# A nanobody against a DUF86 protein, swap by swap

The starting design is a nanobody of 118 residues that sits against a largely helical patch of a DUF86 domain-containing protein from Methanomicrobiales. All structures and binding effects here are computed rather than measured.

Target sequence: MSEKRDLRIFLTDILNATDKIIRYNQEKDSSQNVSTDKDLEAIIYNLLVLGEATRSIPEDFREEHPEIPWKRMVGMRDKLIHQYWGMQQVTIWNTITRDIPDLREKIRKIIDNYSDRE

Starting nanobody: QVQLVESGGGLVQPGGSLRLSCAASGFTFSEQAMNWYRQVPGQGLEWVTSIAQDGRIYYADSVKGRFTVSRDNPKSTVSLQMNSLKPEDTGVYYCMAVNSIFFLDEHWGQGTQVTVSS

Predicted structure:
């Protein structure tokens, strides 16, 4: 019971982080850049929250869902620390416009189906 | 196999111009963010500019207004127009391709020498 509740919490944290990233990108889309250090820091923070929540997902659950890039999500924190400013913006832009919406839909589907397994 | 080949380097006088080119093969070019870096003698690798798949562009402050990056997806090339060159622009210029934070496989060229000197 508490293990299943904990898993749902972590999946929900991942979903909420993706929702925030998508919303923050929409609010900044009128400029050609995710350009201020503060705006980029807010998006990076939610990418880190996503990575930390992913660490708490059990390995056997991850194996059931190979459609999610679990290992890359966990390793993302270290890679973000070492990127230069301009490279961060380009790779974050690609991530938030392409990968994050896809991840959100996959996580939402997993959450919806998870309650059916009780 | 992935290849990135830079060309167009050479010797130029201060205030002169050069156009670098990077030809890519072995991957889907339109899915990659393209980057220019330079290795300045006695210093580390310095980020110069990035261009996203959709054409969003970022420049280092030291080159903004003097350098222009562009990409030609049908030809799988990225170009760097360098104007008003200064001696501090001297270095080996590298082209680098990367996708996103989740797919952060960096592909590097071998570099082309740019020398700005009387």
């Amino acid at each position: 019971m508490s293990e299943k509740r904990d898993l749902r919490i972590f999946l929900t944290d991942i979903l909420n982080a993706t929702d925030k990233i998508i919303r923050y990108n929409q609010e900044k889309d009128s400029s050609q850049n995710v350009s201020t250090d503060k705006d980029l820091e807010a998006i990076i923070y939610n990418l880190l929250v996503l990575g930390e929540a992913t660490r708490s997902i059990p390995e056997d659950f991850r194996e059931e869902h190979p459609e999610i890039p679990w290992k890359r999500m966990v390793g993302m924190r270290d890679k973000l620390i070492h990127q230069y400013w301009g490279m961060q913006q380009v790779t974050i832009w690609n991530t938030i416009t392409r990968d994050i919406p896809d991840l959100r839909e996959k996580i939402r589907k997993i959450i919806d189906n998870y309650s059916d397994r009780e | 196999q992935v290849q990135l080949v830079e060309s167009g380097g050479g010797l130029v006088q201060p205030g002169g111009s050069l156009r670098l080119s990077c030809a890519a093969s072995g991957f889907t070019f339109s899915e990659q963010a393209m980057n220019w870096y330079r290795q300045v003698p006695g210093q580390g690798l310095e980020w110069v500019t990035s261009i996203a798949q959709d054409g969003r562009i970022y420049y280092a402050d030291s080159v903004k207004g003097r350098f222009t990056v562009s990409r030609d997806n049908p030809k799988s090339t990225v170009s760097l127009q360098m104007n008003s060159l200064k001696p501090e622009d001297t270095g080996v210029y590298y082209c680098m391709a990367v996708n996103s934070i989740f797919f952060l496989d960096e592909h590097w060229g071998q570099g082309t020498q740019v020398t700005v000197s009387s």

Numbering runs sequentially along each chain, without an antibody scheme. The binder's CDR3 lays Ile101 and Phe102 against a hydrophobic surface around target Met76. CDR2 meets target Val90, Trp93 and Asn94, while CDR1 reaches target Arg98. Each mutant is compared with the parent, the best design up to that point.

## CDR3, CDR2 and the target helices

With arginine in place of binder Ser100, predicted affinity falls. Serine nestles against target Asn94 and Thr95 and hydrogen-bonds to target Asp99. Arginine might seem a natural partner for that aspartate, but the mutant cannot be placed reliably, perhaps because the side chain is too long for the space.

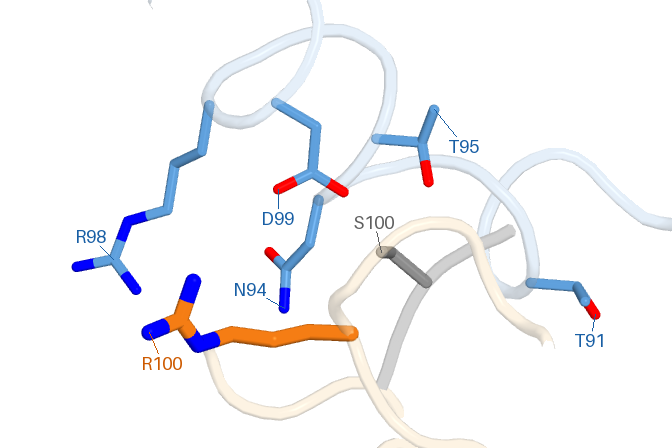
Arginine in place of Ser100 near target Asn94, Thr95 and Asp99, with the old side chain gray, the new one orange and target residues blue. These views use one predicted model apiece and draw its polar contacts as dashes; some don't hold up in repeat predictions, and the text doesn't count them.

The mutant with tyrosine in place of binder Arg56 shows a predicted loss of affinity. Arginine forms a salt bridge with target Asp29, hydrogen-bonds to the backbone of target Ser31 and rests on target Trp93. Tyrosine cannot make that salt bridge, a plausible cost, though the mutant's pose is uncertain.

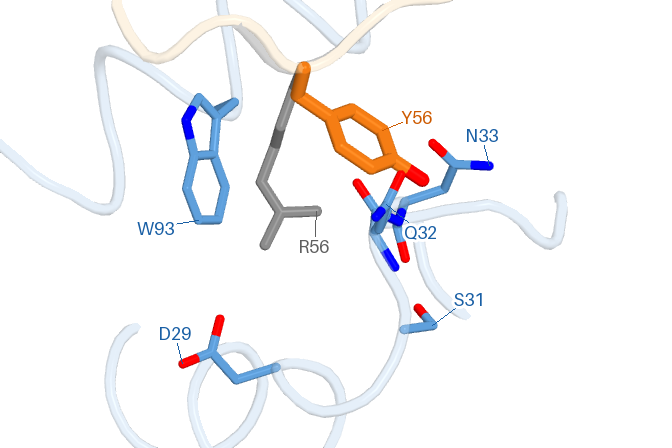
Tyrosine in place of Arg56, overlaid on the parent's pose, near target Asp29, Ser31 and Trp93.

Histidine in place of binder Ile101 is classed as affinity-neutral by prediction. Isoleucine fits among target Met76, Leu80, Thr91 and Ile92, with its backbone bonded to Thr95. No dependable pose emerges for histidine, so the contacts cannot explain why a more polar ring is tolerated. The starting design remains the parent.

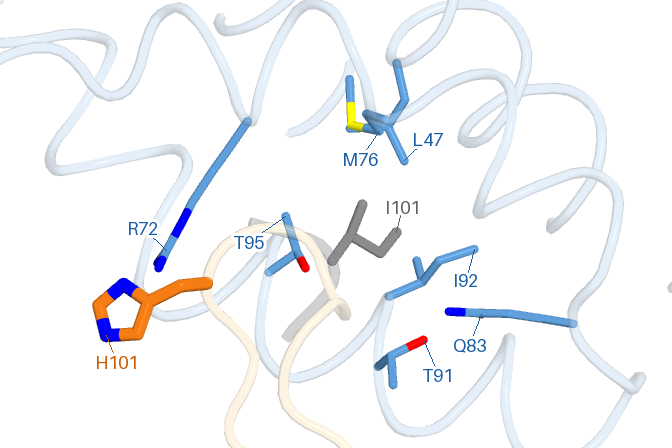
Histidine in place of Ile101, overlaid on the parent's pose, near target Met76, Thr91, Ile92 and Thr95.

Where arginine stands in place of binder Glu31, predicted affinity climbs. The backbone hydrogen bond to target Arg98 survives, and the new side chain lies against that arginine despite their like charges. Binder Gln53 also gains a backbone hydrogen bond to target Asn94. These additions may outweigh the repulsion, and Arg31 joins the parent.

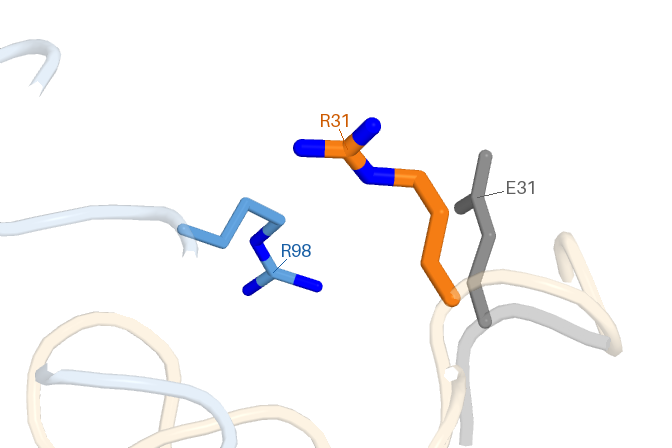
Arginine in place of Glu31, beside target Arg98.

Carrying threonine in place of Ile51 and asparagines in place of Phe102 and Leu104, the binder is predicted to bind far more weakly. In the parent, Ile51 only grazes target Val90, Phe102 covers a patch including target Met73 and Met76, and Leu104 leans on target Lys79. The mutant has no trustworthy pose. Lost hydrophobic contact is a likely cause, but no single swap can be blamed.

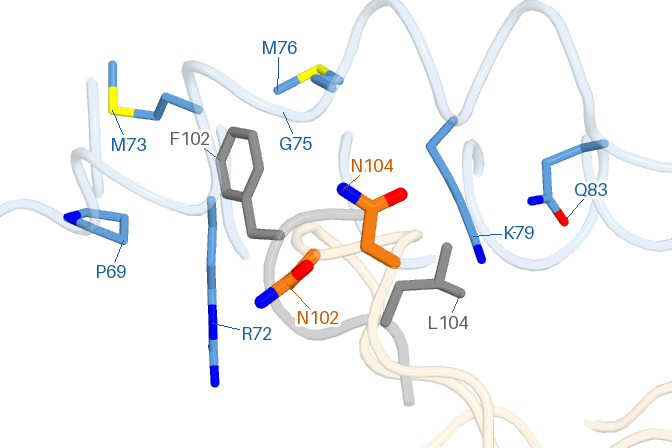
Asparagines in place of Phe102 and Leu104, near target Met73, Met76 and Lys79.

## CDR2 and target Trp93

In silico, glutamine in place of binder Arg56 should lower affinity. In this parent, the arginine's only steady contact is with target Trp93, and glutamine keeps it. Binder Ala52 gains contact with that tryptophan, while binder Arg31 stops leaning on target Arg98. Since tyrosine also fares poorly, positive charge may matter at position 56 even without a steady salt bridge.

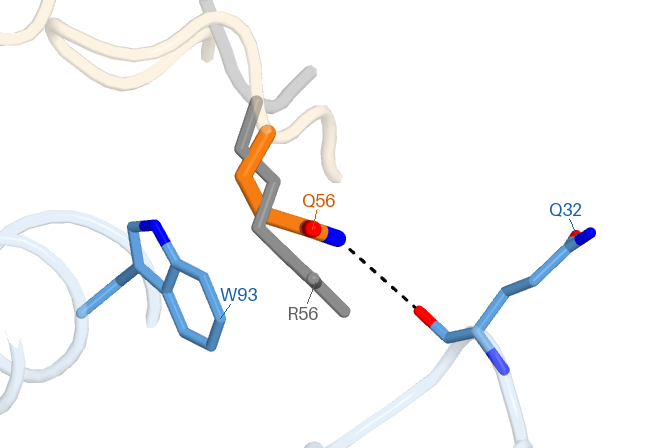
Glutamine in place of Arg56, near target Gln32 and Trp93.

With phenylalanine in place of binder Tyr58, predicted affinity rises. Tyrosine contacts target Gln89 and Val90, and phenylalanine keeps both while also reaching Val34 and Trp93. Shedding the hydroxyl probably lets the ring settle into this mostly nonpolar corner. Phe58 is carried forward.

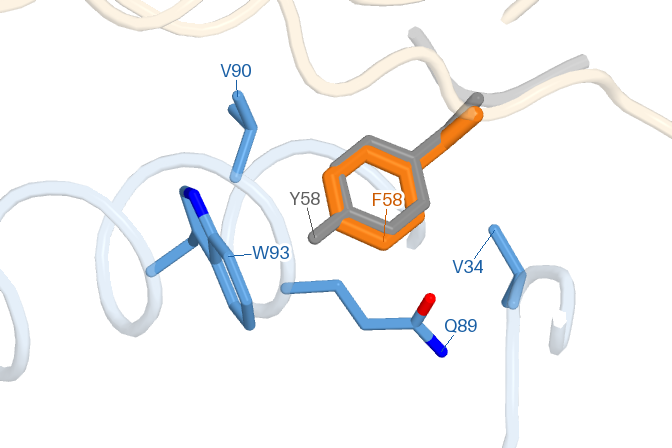
Phenylalanine in place of Tyr58, among target Val34, Gln89, Val90 and Trp93.

A mutant combining tyrosine in place of Asp54, leucine in place of Phe102 and lysine in place of Glu106 shows a large predicted loss. Binder Asp54 hydrogen-bonds to target Trp93 and rests against it, whereas tyrosine merely brushes target Thr97 and Arg98. Leucine retains contact with target Met73 and Met76, and neither residue at 106 steadily meets the target. The lost hold on Trp93 is a suspect, though that swap is not isolated.

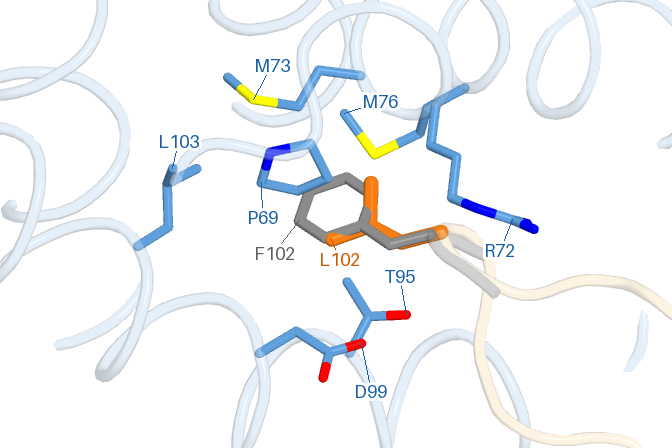
Leucine in place of Phe102, near target Arg72, Met73, Met76 and Asp99.

Arginine in place of binder Ala52 is classed as strongly affinity-reducing by prediction. Alanine sits just at the edge of contact with target Val90, Trp93 and Asn94. Arginine presses against Trp93 and the pose shifts. New hydrogen bonds form elsewhere, but binder Arg31 loses its hold on target Arg98 entirely. There seems to be too little room for so large a residue.

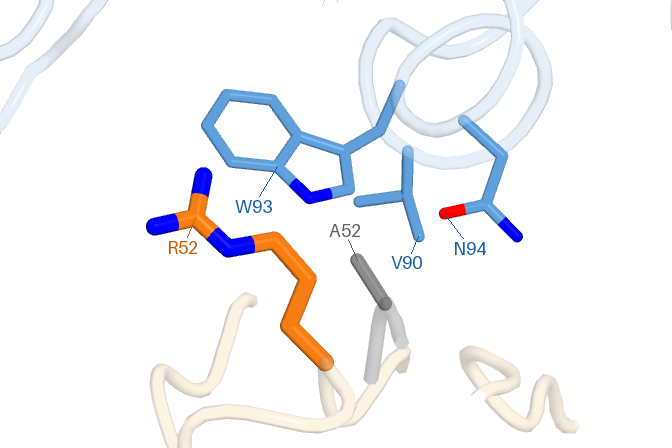
Arginine in place of Ala52, near target Val90, Trp93 and Asn94.

## The loops around target Arg98 and Trp93

Where tyrosine stands in place of binder Arg31, predicted affinity is roughly preserved. The backbone bond to target Arg98 stays, while the side-chain contact and the nearby like charge both go. Those losses may cancel, or the earlier gain may owe more to removing glutamate than to adding arginine. The parent keeps Arg31.

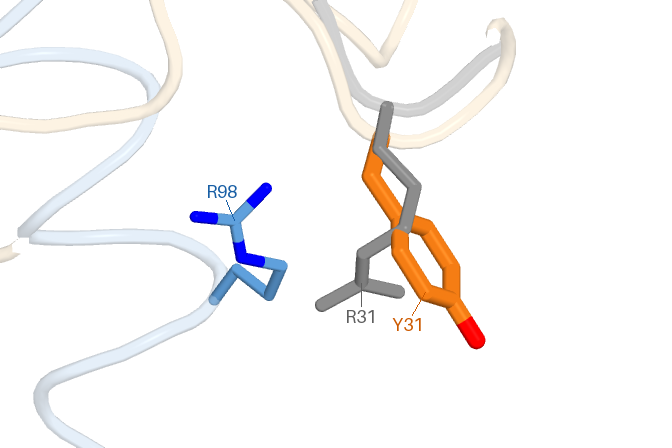
Tyrosine in place of Arg31, beside target Arg98.

Carrying isoleucine in place of Arg56, phenylalanine in place of Tyr59 and proline in place of Phe103, the binder is greatly impaired in predicted binding. Positions 56 and 103 still meet target Trp93 and Arg72 respectively, and 59 has no steady contact either way. Binder Ile101 loses target Ile92, while binder Ser100 gains contact with target Asn94. Such modest changes hardly explain the drop, though the lost charge or a proline-constrained CDR3 could contribute.

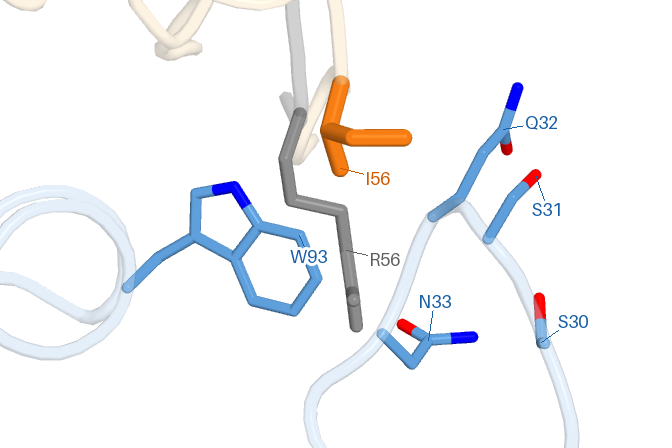
Isoleucine in place of Arg56, near target Ser31, Gln32 and Trp93.

In silico, glutamate in place of Asn99, leucine in place of Phe102 and tyrosine in place of Phe103 should together raise affinity. Binder Glu99 keeps the backbone bond to target Asn94 and turns a hydrogen bond with target Arg98 into a salt bridge. Leucine gives up target Pro69 but stays on the methionines and, like Tyr103, rests against target Arg72. The salt bridge is an appealing explanation, but the credit cannot be divided. All three swaps enter the parent.

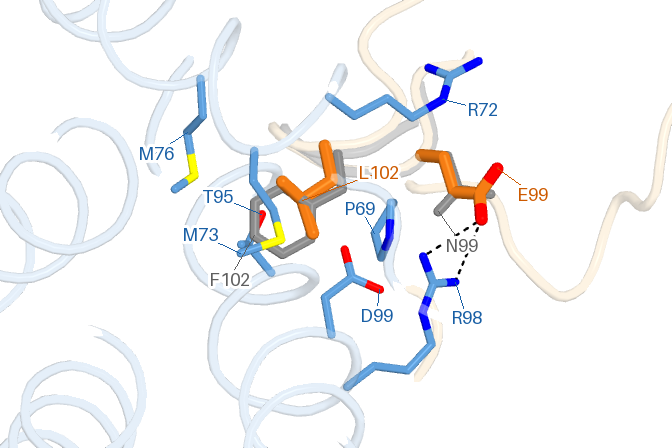
Leucine in place of Phe102 and glutamate in place of Asn99, near target Arg72, Met73, Met76 and Arg98.

With lysine in place of binder Arg56, predicted affinity stays about where it was. Both side chains lie against target Trp93. Lysine's success in matching arginine, where glutamine and tyrosine fall short, supports a preference for positive charge. Arg56 stays.

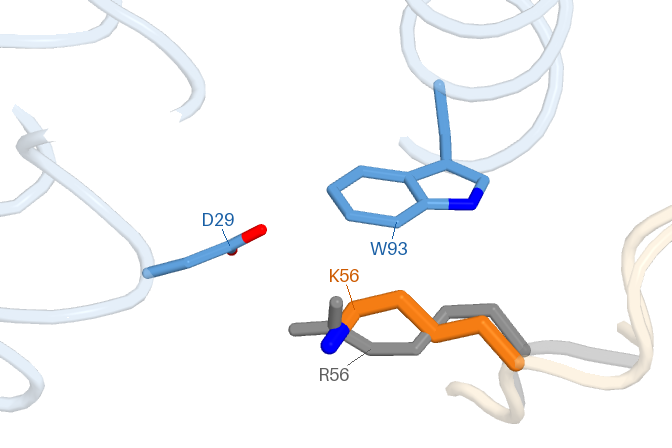
Lysine in place of Arg56, near target Asp29 and Trp93.

The mutant with phenylalanine in place of binder Gln53 comes out near parity in predicted affinity. It loses glutamine's hydrogen bond to target Arg98, keeps the backbone bond to target Asn94, and spreads its ring over Asn94, Thr97 and Arg98. Broader contact may offset the missing bond. The parent is unchanged.

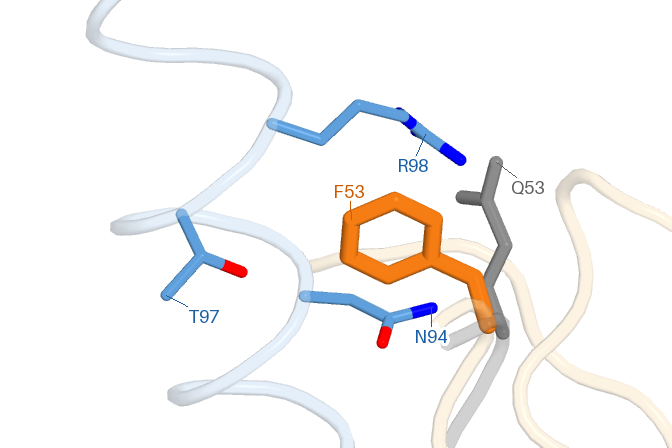
Phenylalanine in place of Gln53, against target Asn94, Thr97 and Arg98.

A mutant with tryptophan in place of Gln53, methionine in place of Arg56 and tyrosine in place of Glu99 is classed as affinity-reducing by prediction. Tryptophan covers the same surface as phenylalanine and hydrogen-bonds to target Thr97, while methionine stays on target Trp93. However, target Arg98 loses its salt bridge and its hydrogen bonds to binder positions 31 and 53. Those losses, or the missing charge at 56, could be responsible.

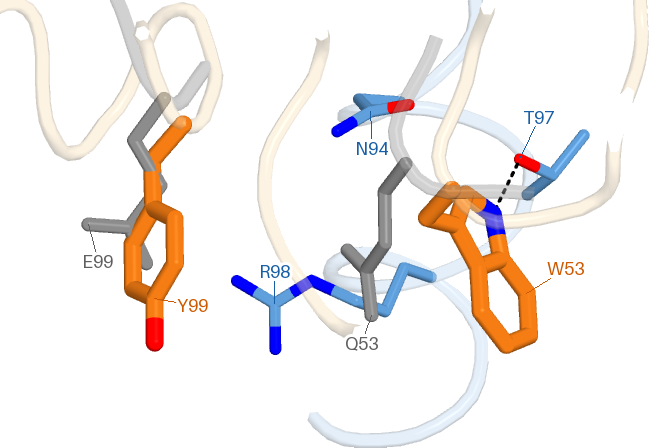
Tryptophan in place of Gln53 and tyrosine in place of Glu99, near target Asn94, Thr97 and Arg98.

Where phenylalanine stands in place of binder Gln32, predicted affinity holds about steady. Either side chain only skims target Asn94, so this position probably contributes little. The swap is not kept.

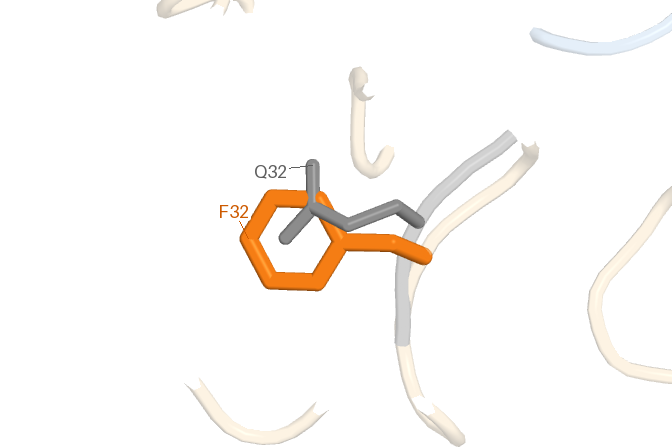
Phenylalanine in place of binder Gln32, with no target residue close enough to be drawn.

## The whole interface

The best design carries Arg31, Phe58, Glu99, Leu102 and Tyr103. It is predicted to bind far better than the start, with moderate confidence in the modelled interface.

Final nanobody: QVQLVESGGGLVQPGGSLRLSCAASGFTFSRQAMNWYRQVPGQGLEWVTSIAQDGRIFYADSVKGRFTVSRDNPKSTVSLQMNSLKPEDTGVYYCMAVESILYLDEHWGQGTQVTVSS

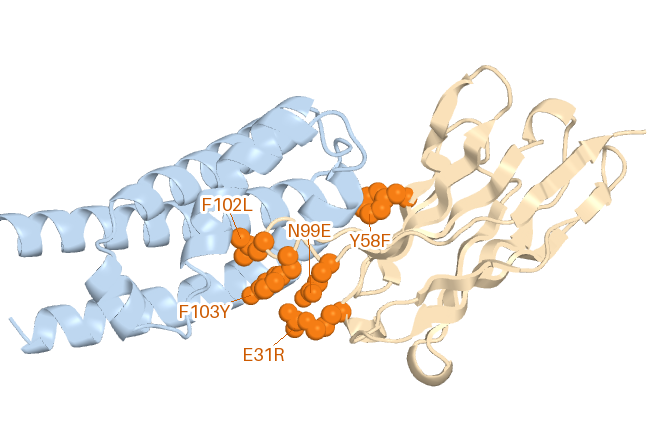
The final complex, with the target pale blue, the binder pale orange and side chains that differ from the start as orange spheres.

Around target Val90 and Trp93, the predictions favor a nonpolar ring at binder position 58, a positive side chain at 56 and a small residue at 52. Binder Asp54, which bonds to Trp93, seems worth keeping. Near target Arg98, they favor arginine or tyrosine over glutamate at 31 and accept glutamine or phenylalanine at 53. Glutamate at 99 supplies a salt bridge, although its benefit is seen only alongside other swaps.

At the CDR3 tip, the favored designs keep serine at 100, hydrophobic residues at 101 and 102 against the Met76 patch, an aromatic ring at 103 and leucine at 104. Histidine at 101 is a possible but poorly modelled alternative. The predictions argue against arginine at 52 or 100 and an uncharged residue at 56. On the weaker evidence of combined swaps, they also discourage asparagines at 102 and 104 and proline at 103.